The nanobody in this series covered a loop-rich surface of the bacterial flagellar assembly factor FliW. At one side lay a polar loop, with an asparagine between two acidic residues. Next to it, phenylalanines, leucines, a tryptophan and a proline formed a broad hydrophobic patch.

Target sequence: MKINTLQFGKLEYDENQIVKFPEGILGFEELKEYLLIKTDNELFYWLTSVDNPNVAFPLIGIRLIDSEFLEKPDSEAFGIVKLDKDPLNITVNLKAPVYINQEIKEGFQTVLDEDKYPVSYQLFKED

Starting nanobody: QVQLVESGGGVVQPGRSLRLSCAASGFRIRFFVMGWYRQAPGKQRELVARITPTGSKTNYADSVKGRFTISRDNSKNTMYLQMNSLKPEDTAVYYCAADLGLDRDDEETYWGQGTQVTVSS

Structure prediction before any mutation:
């Protein structure tokens, strides 16, 4: 199977690589099927919609930022990255994590009640 | 302000070694792909070596394989290039670079100012 993406050009994939989001992602709830593509960086991923390949979310594992972040069983928690040309402006949404279970190929997004986790965490700010 | 500062360049005889350093400020390199590029007079800038954020994967230009070693120390926010068995063909300005490696046209690469390496007999 093939799709054309703006970010990666042509992608070939098997049906078993599709990660299903039965309730979608906030703002894109109609899009239910995604590919999770590891970048050459190896710490970032692209979550790319199969139905609309121009929609893709850069992801980073939240435990790279907060090693004690509570995850769901068999699911890794990812923050959606807001990219910018200036690294000081790159942020990660820690408030609305995306959980992905790669064994069953399902994911969901939830909004945390805790004040600890900001919507716009500054990923590259100086210590 | 993002800054990459190279050091360790110089003039050496063929067969000798140099160690380049690239100190980063204004950001943490731990999430970046880091690289060394070089540009000789009258030539295009070329990739010398790249290293992933954790150091798990490295890539080298064919002309330097077995002689040069890229490394990084994320706790010191610094990247290195060990250059052994230097040849006159290695003479160039060497640049430190950082990017996220996300394969996007709008992805910014941060460049240092460069350090001169001259290998002459």
């Amino acid at each position: 199977m093939k799709i054309n993406t703006l970010q990666f050009g042509k992608l070939e994939y098997d049906e078993n690589q599709i990660v299903k989001f039965p309730e979608g992602i906030l703002g894109f709830e109609e899009l239910k099927e995604y590919l999770l593509i590891k970048t050459d960086n190896e710490l970032f991923y692209w979550l790319t919609s199969v139905d609309n390949p121009n929609v893709a979310f850069p992801l980073i594992g939240i435990r790279l930022i907060d090693s004690e972040f509570l995850e769901k069983p068999d699911s890794e928690a990812f923050g959606i990255v807001k990219l910018d040309k200036d690294p000081l402006n790159i942020t990660v949404n820690l408030k609305a994590p995306v959980y992905i279970n790669q064994e069953i190929k399902e994911g969901f997004q939830t909004v945390l009640d805790e004040d600890k986790y900001p919507v716009s965490y500054q990923l590259f700010k100086e210590d | 302000q993002v800054q990459l500062v190279e050091s360790g360049g110089g003039v050496v005889q063929p067969g000798r070694s140099l160690r380049l350093s690239c100190a980063a400020s204004g950001f943490r390199i731990r999430f970046f792909v880091m690289g060394w590029y070089r540009q000789a007079p009258g030539k295009q800038r070329e990739l010398v070596a790249r290293i992933t954020p954790t150091g798990s994967k490295t890539n080298y230009a064919d002309s330097v394989k077995g002689r040069f070693t890229i490394s990084r120390d994320n706790s010191k926010n610094t990247m290195y290039l060990q250059m052994n068995s230097l040849k006159p063909e290695d003479t160039a300005v060497y640049y430190c670079a950082a990017d996220l490696g996300l394969d996007r046209d709008d992805e910014e690469t941060y460049w240092g100012q460069g350090t001169q390496v001259t290998v002459s007999s």

All structures were computed, and every binding outcome was a prediction drawn from the modeled interface rather than a measurement. Residues are numbered sequentially along each chain, not by an antibody scheme. Each mutant was compared with the reference, the best design up to that point.

## Mutant 1: position 53

The first swap changed proline 53 to glutamine in the binder's CDR2, where the proline rested against FliW's Asn41 and Leu43. Predicted affinity decreased. Glutamine kept those contacts and added hydrogen bonds to target Glu42, but the backbones of binder Phe31 and Leu100 lost theirs to Asn41. The rigid proline may have helped keep that network aligned.

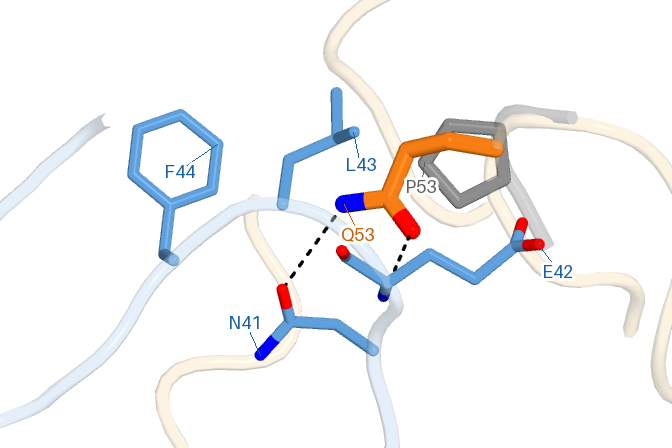
Proline 53 (gray) to glutamine (orange), with target Asn41, Glu42, Leu43 and Phe44 in blue. In every panel, a dashed line is a polar contact in that particular model; a bond that most other predictions lack is treated as absent in the text.

## Mutant 2: position 102

In CDR3, leucine 102 to threonine shortened a side chain that lay against target Thr39 and Phe44. The result was a decrease in predicted affinity. Threonine only grazed FliW's Trp46, and was probably too small and polar to cover this patch.

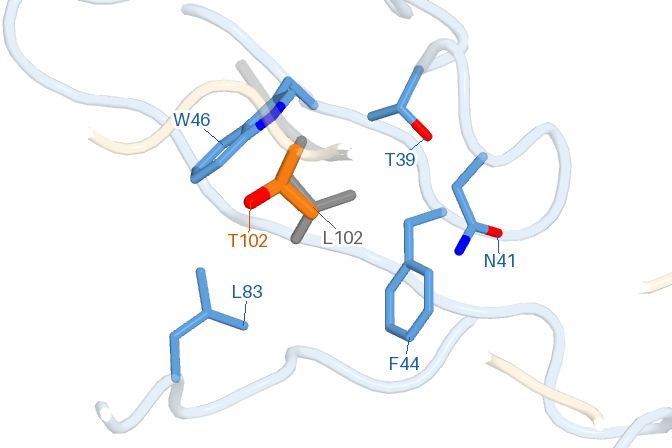
Leucine 102 to threonine, near target Thr39, Phe44 and Trp46.

## Mutant 3: positions 32 and 52

This mutant paired phenylalanine 32 to tyrosine in CDR1 with threonine 52 to valine in CDR2. The ring touched target Pro87 and Phe124, while the threonine skimmed Asp40, Asn41 and Glu42. Predicted affinity was essentially unchanged. Both replacements made the same contacts as before, although binder Phe31 slipped off target Leu43.

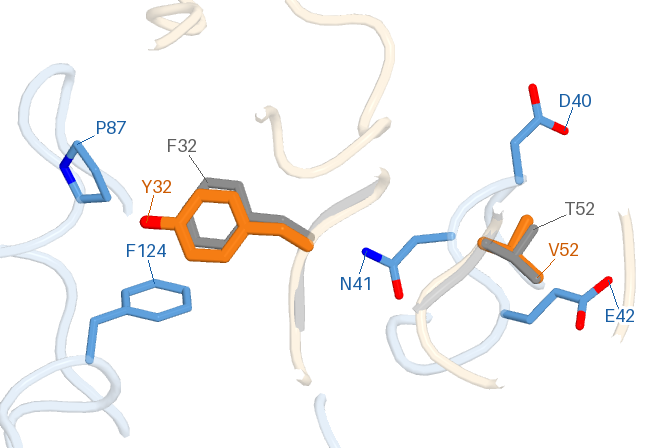
Phenylalanine 32 to tyrosine and threonine 52 to valine, with target Asn41, Glu42, Pro87 and Phe124.

## Mutant 4: positions 100 and 102

Leucine 100 to asparagine came with leucine 102 to lysine. Both CDR3 leucines contacted FliW's Phe44, with the first also reaching Phe124 and the second Thr39. Predicted affinity decreased sharply, and the nanobody could not be placed reliably. Polar and charged groups likely paid a heavy price for leaving water to face aromatic rings.

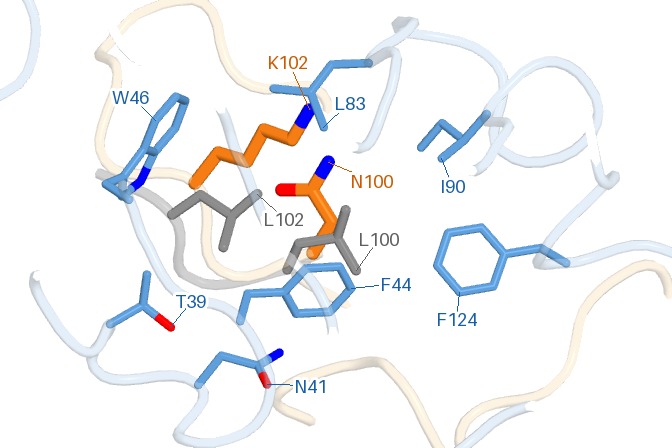
Leucine 100 to asparagine and leucine 102 to lysine, overlaid on the reference pose beside target Thr39, Phe44 and Phe124.

## Mutant 5: positions 31 and 108

Phenylalanine 31 to threonine was combined with glutamate 108 to glycine. The CDR1 ring nestled among target Leu43, Ile60, Leu64, Leu123 and Phe124, whereas the CDR3 glutamate just brushed Lys85 and Asp86. A large decrease in predicted affinity followed, with no trustworthy binding pose. Emptying the hydrophobic pocket seemed the likelier cause, though neither swap was tested alone.

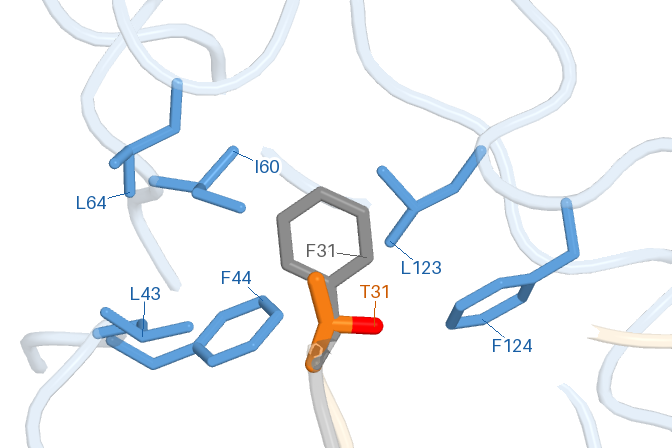
Phenylalanine 31 to threonine, among target Ile60, Leu64, Leu123 and Phe124.

## Mutant 6: position 32

Phenylalanine 32 to valine removed the ring facing target Pro87 and Phe124. Predicted affinity held roughly steady. Valine reached only Phe124, but binder Arg28 gained hydrogen bonds to the target backbone at Phe124 and Lys125, plus contact with Glu126, which may have compensated.

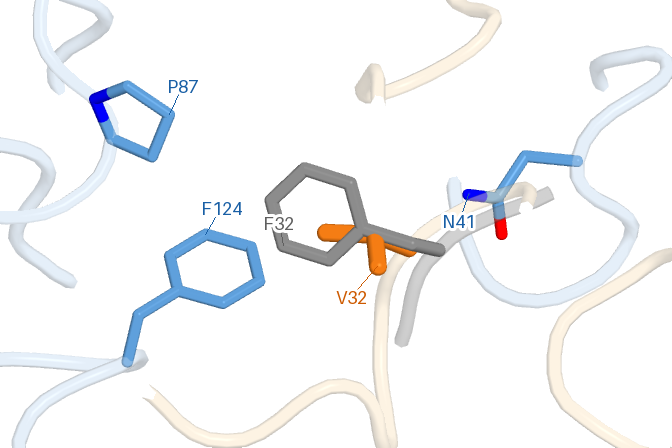
Phenylalanine 32 to valine, beside target Pro87 and Phe124.

## Mutant 7: position 104

Arginine 104 to leucine took the charge from a CDR3 residue leaning on FliW's Leu83. There was little change in predicted affinity. Leucine settled against target Trp46 instead, apparently an even trade.

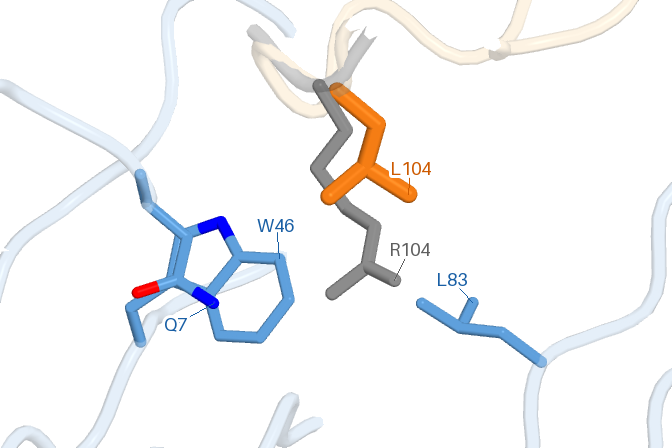
Arginine 104 to leucine, with target Gln7, Trp46 and Leu83.

## Mutant 8: positions 27 and 33

CDR1 received two swaps, phenylalanine 27 to methionine and valine 33 to histidine. The phenylalanine made glancing contact with target Phe124 and Glu126, and the valine sat against Asn41. Predicted affinity decreased. The contacts stayed the same and offered no explanation.

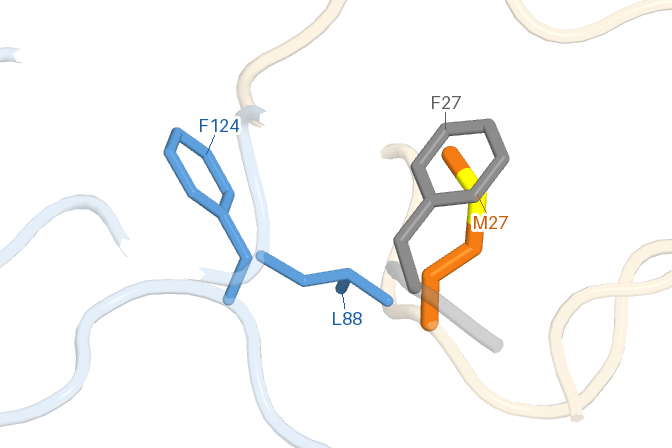
Phenylalanine 27 to methionine, near target Leu88 and Phe124.

## Mutant 9: position 53

Proline 53 to leucine revisited the spot beside target Asn41 and Leu43. This time predicted affinity decreased steeply, and no dependable pose emerged. With both a polar and a hydrophobic replacement faring poorly, proline's compact shape or backbone constraint probably mattered.

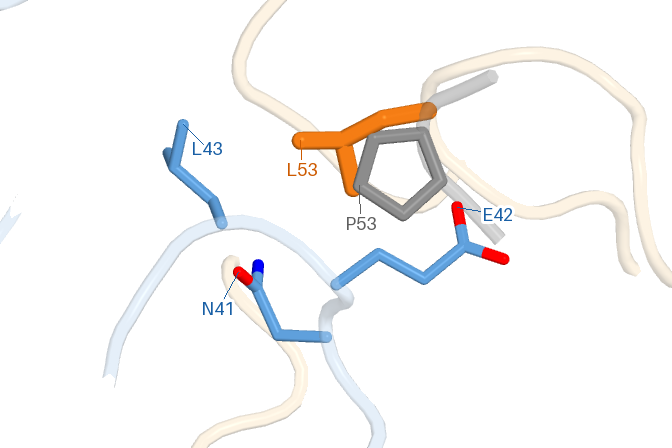
Proline 53 to leucine, with target Asn41, Glu42 and Leu43.

## Mutant 10: positions 31 and 57

The starting design, still the reference, received phenylalanine 31 to leucine and lysine 57 to threonine. The ring occupied FliW's hydrophobic pocket, and the CDR2 lysine formed a salt bridge with target Glu42. Predicted affinity increased, making this the new reference.

Leu31 retained target Leu123, Phe124 and its backbone hydrogen bond to Asn41. Thr57 hydrogen-bonded to Glu42, which now also met binder Thr52. A closer fit around the glutamate may have helped, but the two swaps' effects could not be separated.

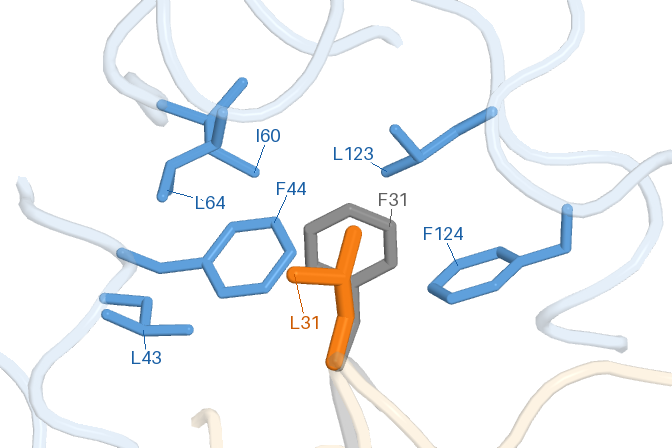
Phenylalanine 31 to leucine, among target Ile60, Leu64, Leu123 and Phe124.

## Mutant 11: position 100

Leucine 100 to asparagine was now tried alone. In this reference the leucine touched target Pro87 and Phe124, and its backbone bonded to Asn41. Predicted affinity decreased greatly. Asparagine kept the bond and Phe124 but lost Pro87, and neighboring CDR3 contacts shifted. The site appeared to need a nonpolar side chain, even with the backbone bond intact.

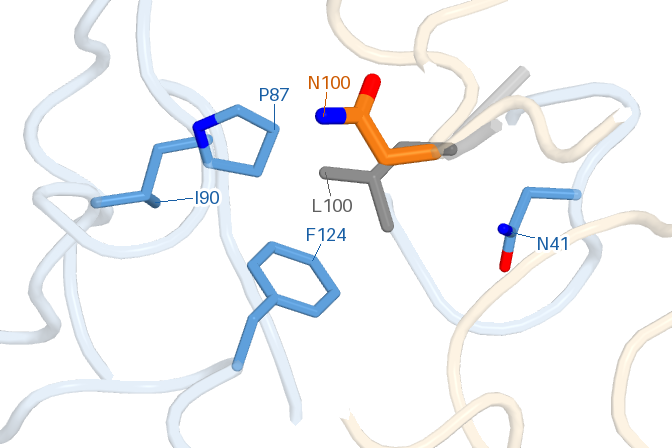
Leucine 100 to asparagine, with target Asn41, Pro87 and Phe124.

## Mutant 12: position 56

Serine 56 to asparagine altered a CDR2 residue hydrogen-bonded to FliW's Glu42. Predicted affinity stayed about level, so the reference stood. Asparagine scarcely reached the glutamate, suggesting that this bond was dispensable.

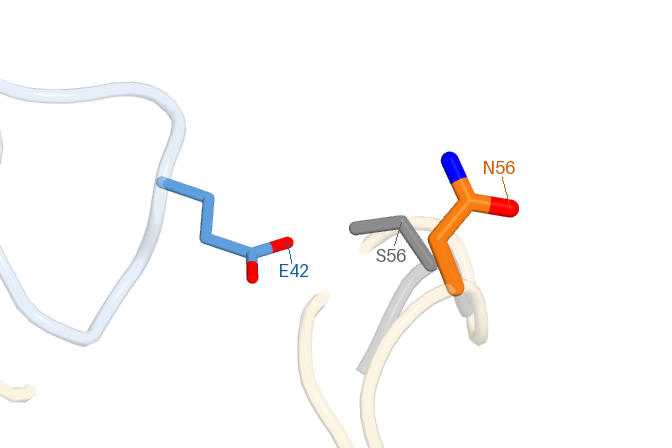
Serine 56 to asparagine, next to target Glu42.

## Mutant 13: position 103

Aspartate 103 to glycine removed a CDR3 side chain lying near target Asp40, another acid. Predicted affinity increased, and the swap was carried forward. Glycine only brushed target Gln7. Binder Val2 and Phe27 gained contact with FliW's Pro87, and Arg28 formed a backbone-to-backbone bond with target Phe124, while some CDR3 contacts disappeared. Relief of charge repulsion, perhaps with freer loop geometry, was a plausible cause.

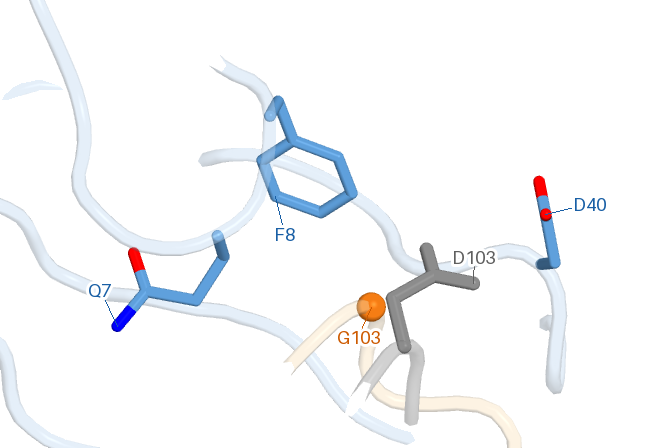
Aspartate 103 to glycine, near target Gln7, Phe8 and Asp40.

## Mutant 14: position 32

Phenylalanine 32 to isoleucine replaced the ring still resting on target Pro87 and Phe124. Predicted affinity showed a large decrease. Isoleucine held only Phe124. Despite some new CDR3 packing, binder Leu100 lost its bond to target Asn41, and Leu31 left target Ile60. Since valine had been tolerated earlier, the cost probably depended on the surrounding interface.

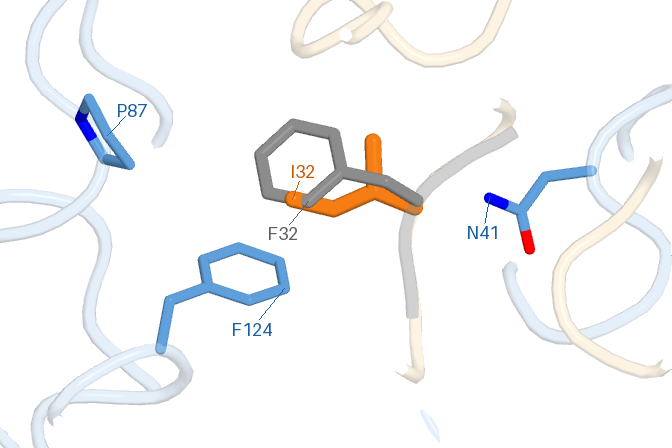
Phenylalanine 32 to isoleucine, with target Asn41, Pro87 and Phe124.

## Mutant 15: position 32

Phenylalanine 32 to tyrosine added a hydroxyl to that same ring. Predicted affinity decreased sharply, unlike in mutant 3. Tyrosine preserved both contacts and CDR2 gained bonds to target Glu42, but binder Gly26 and Arg28 lost their backbone bonds to target Glu126 and Phe124. The resettled CDR1 may have become easier to disturb.

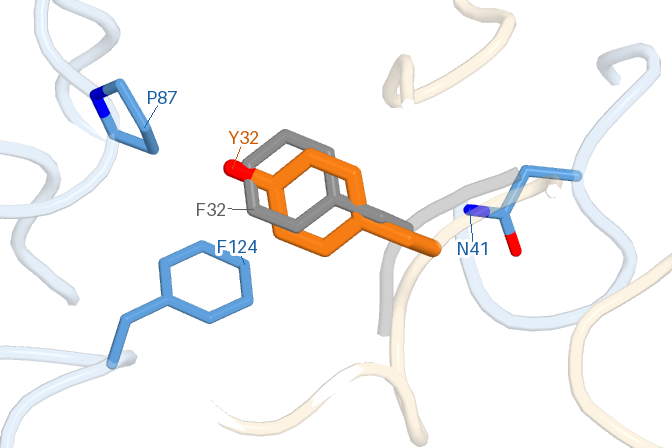
Phenylalanine 32 to tyrosine, with target Asn41, Pro87 and Phe124.

## Mutant 16: position 103

Glycine 103 to leucine put a side chain where the binder had hardly touched FliW's Gln7. The decrease in predicted affinity was large. Leucine reached target Phe8, but binder Arg28 and Gly101 lost backbone bonds to target Phe124 and Asn41. Removing the charge was evidently insufficient, and glycine's smallness or flexibility likely counted too.

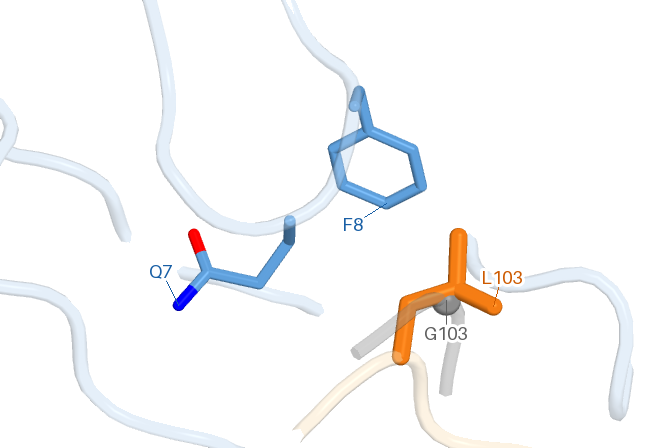
Glycine 103 to leucine, beside target Gln7 and Phe8.

## Mutant 17: positions 102 and 104

Leucine 102 to tyrosine accompanied arginine 104 to leucine. By now Leu102 lay among target Thr39, Phe44, Trp46 and Leu83, and the arginine leaned on Trp46. Together the swaps decreased predicted affinity. Tyrosine kept a backbone bond to Trp46 but packed against only Leu83, while Leu104 met target Gln7 and Trp46. The ring may have fitted poorly, although its effect was not isolated.

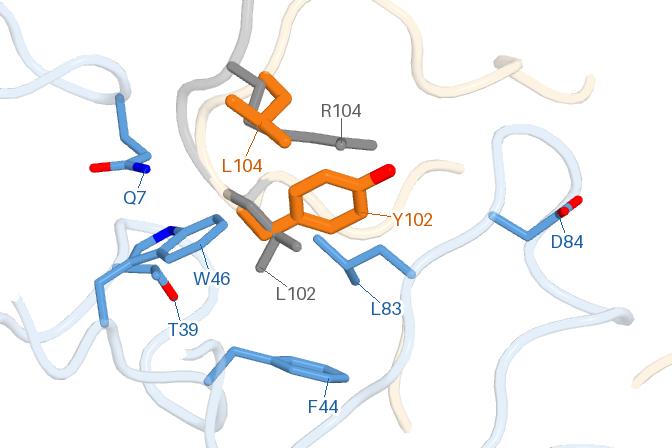
Leucine 102 to tyrosine and arginine 104 to leucine, with target Gln7, Phe44, Trp46 and Leu83.

## Mutant 18: positions 31 and 32

Leucine 31 to tyrosine was paired with phenylalanine 32 to methionine. The leucine contacted target Phe44, Ile60, Leu123 and Phe124, and the phenylalanine Pro87 and Phe124. Predicted affinity increased, and both swaps were kept. Tyr31 preserved the pocket contacts and added a hydrogen bond to the backbone of FliW's Leu64, while Met32 touched only Phe124. A ring that both filled the pocket and reached a polar partner may have helped, as may a flexible neighbor.

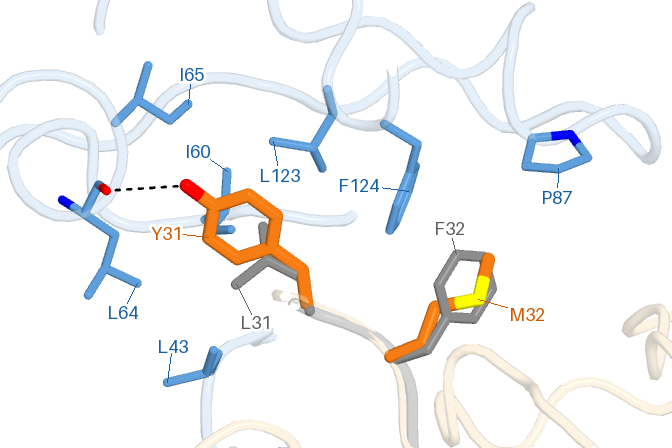
Leucine 31 to tyrosine and phenylalanine 32 to methionine, with target Ile60, Leu64, Pro87 and Phe124.

## What FliW asked of a binder

Mutant 18 was the best overall, with predicted affinity far above the start. It differed from the original by Tyr31, Met32, Thr57 and Gly103.

Final nanobody: QVQLVESGGGVVQPGRSLRLSCAASGFRIRYMVMGWYRQAPGKQRELVARITPTGSTTNYADSVKGRFTISRDNSKNTMYLQMNSLKPEDTAVYYCAADLGLGRDDEETYWGQGTQVTVSS

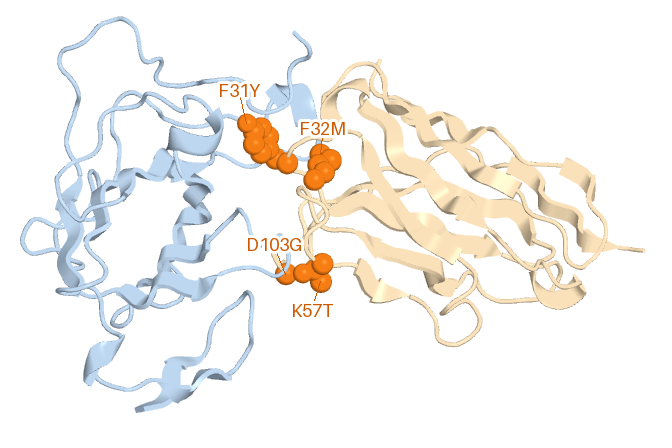
The final complex, with FliW in pale blue, the nanobody in pale orange and side chains that differ from the start as orange spheres.

The predictions favored hydrophobic anchors at binder positions 31, 100 and 102, covering the target around Phe44, Trp46 and Phe124. Position 31 suited leucine or an aromatic ring, with tyrosine in the best design, and the other two did best as leucine. Backbone hydrogen bonds to FliW's Asn41, Phe124 and Glu126 framed this core, while small hydroxyl-bearing residues at binder positions 52, 56 and 57 surrounded target Glu42.

The models also preferred proline at 53 and glycine at 103, probably for loop shape. They disfavored mutants with small polar or charged residues at the anchors, and an acid or bulky group at 103 near target Asp40. Position 32 depended on context, so a swap tolerated there in one design needed checking again in the next.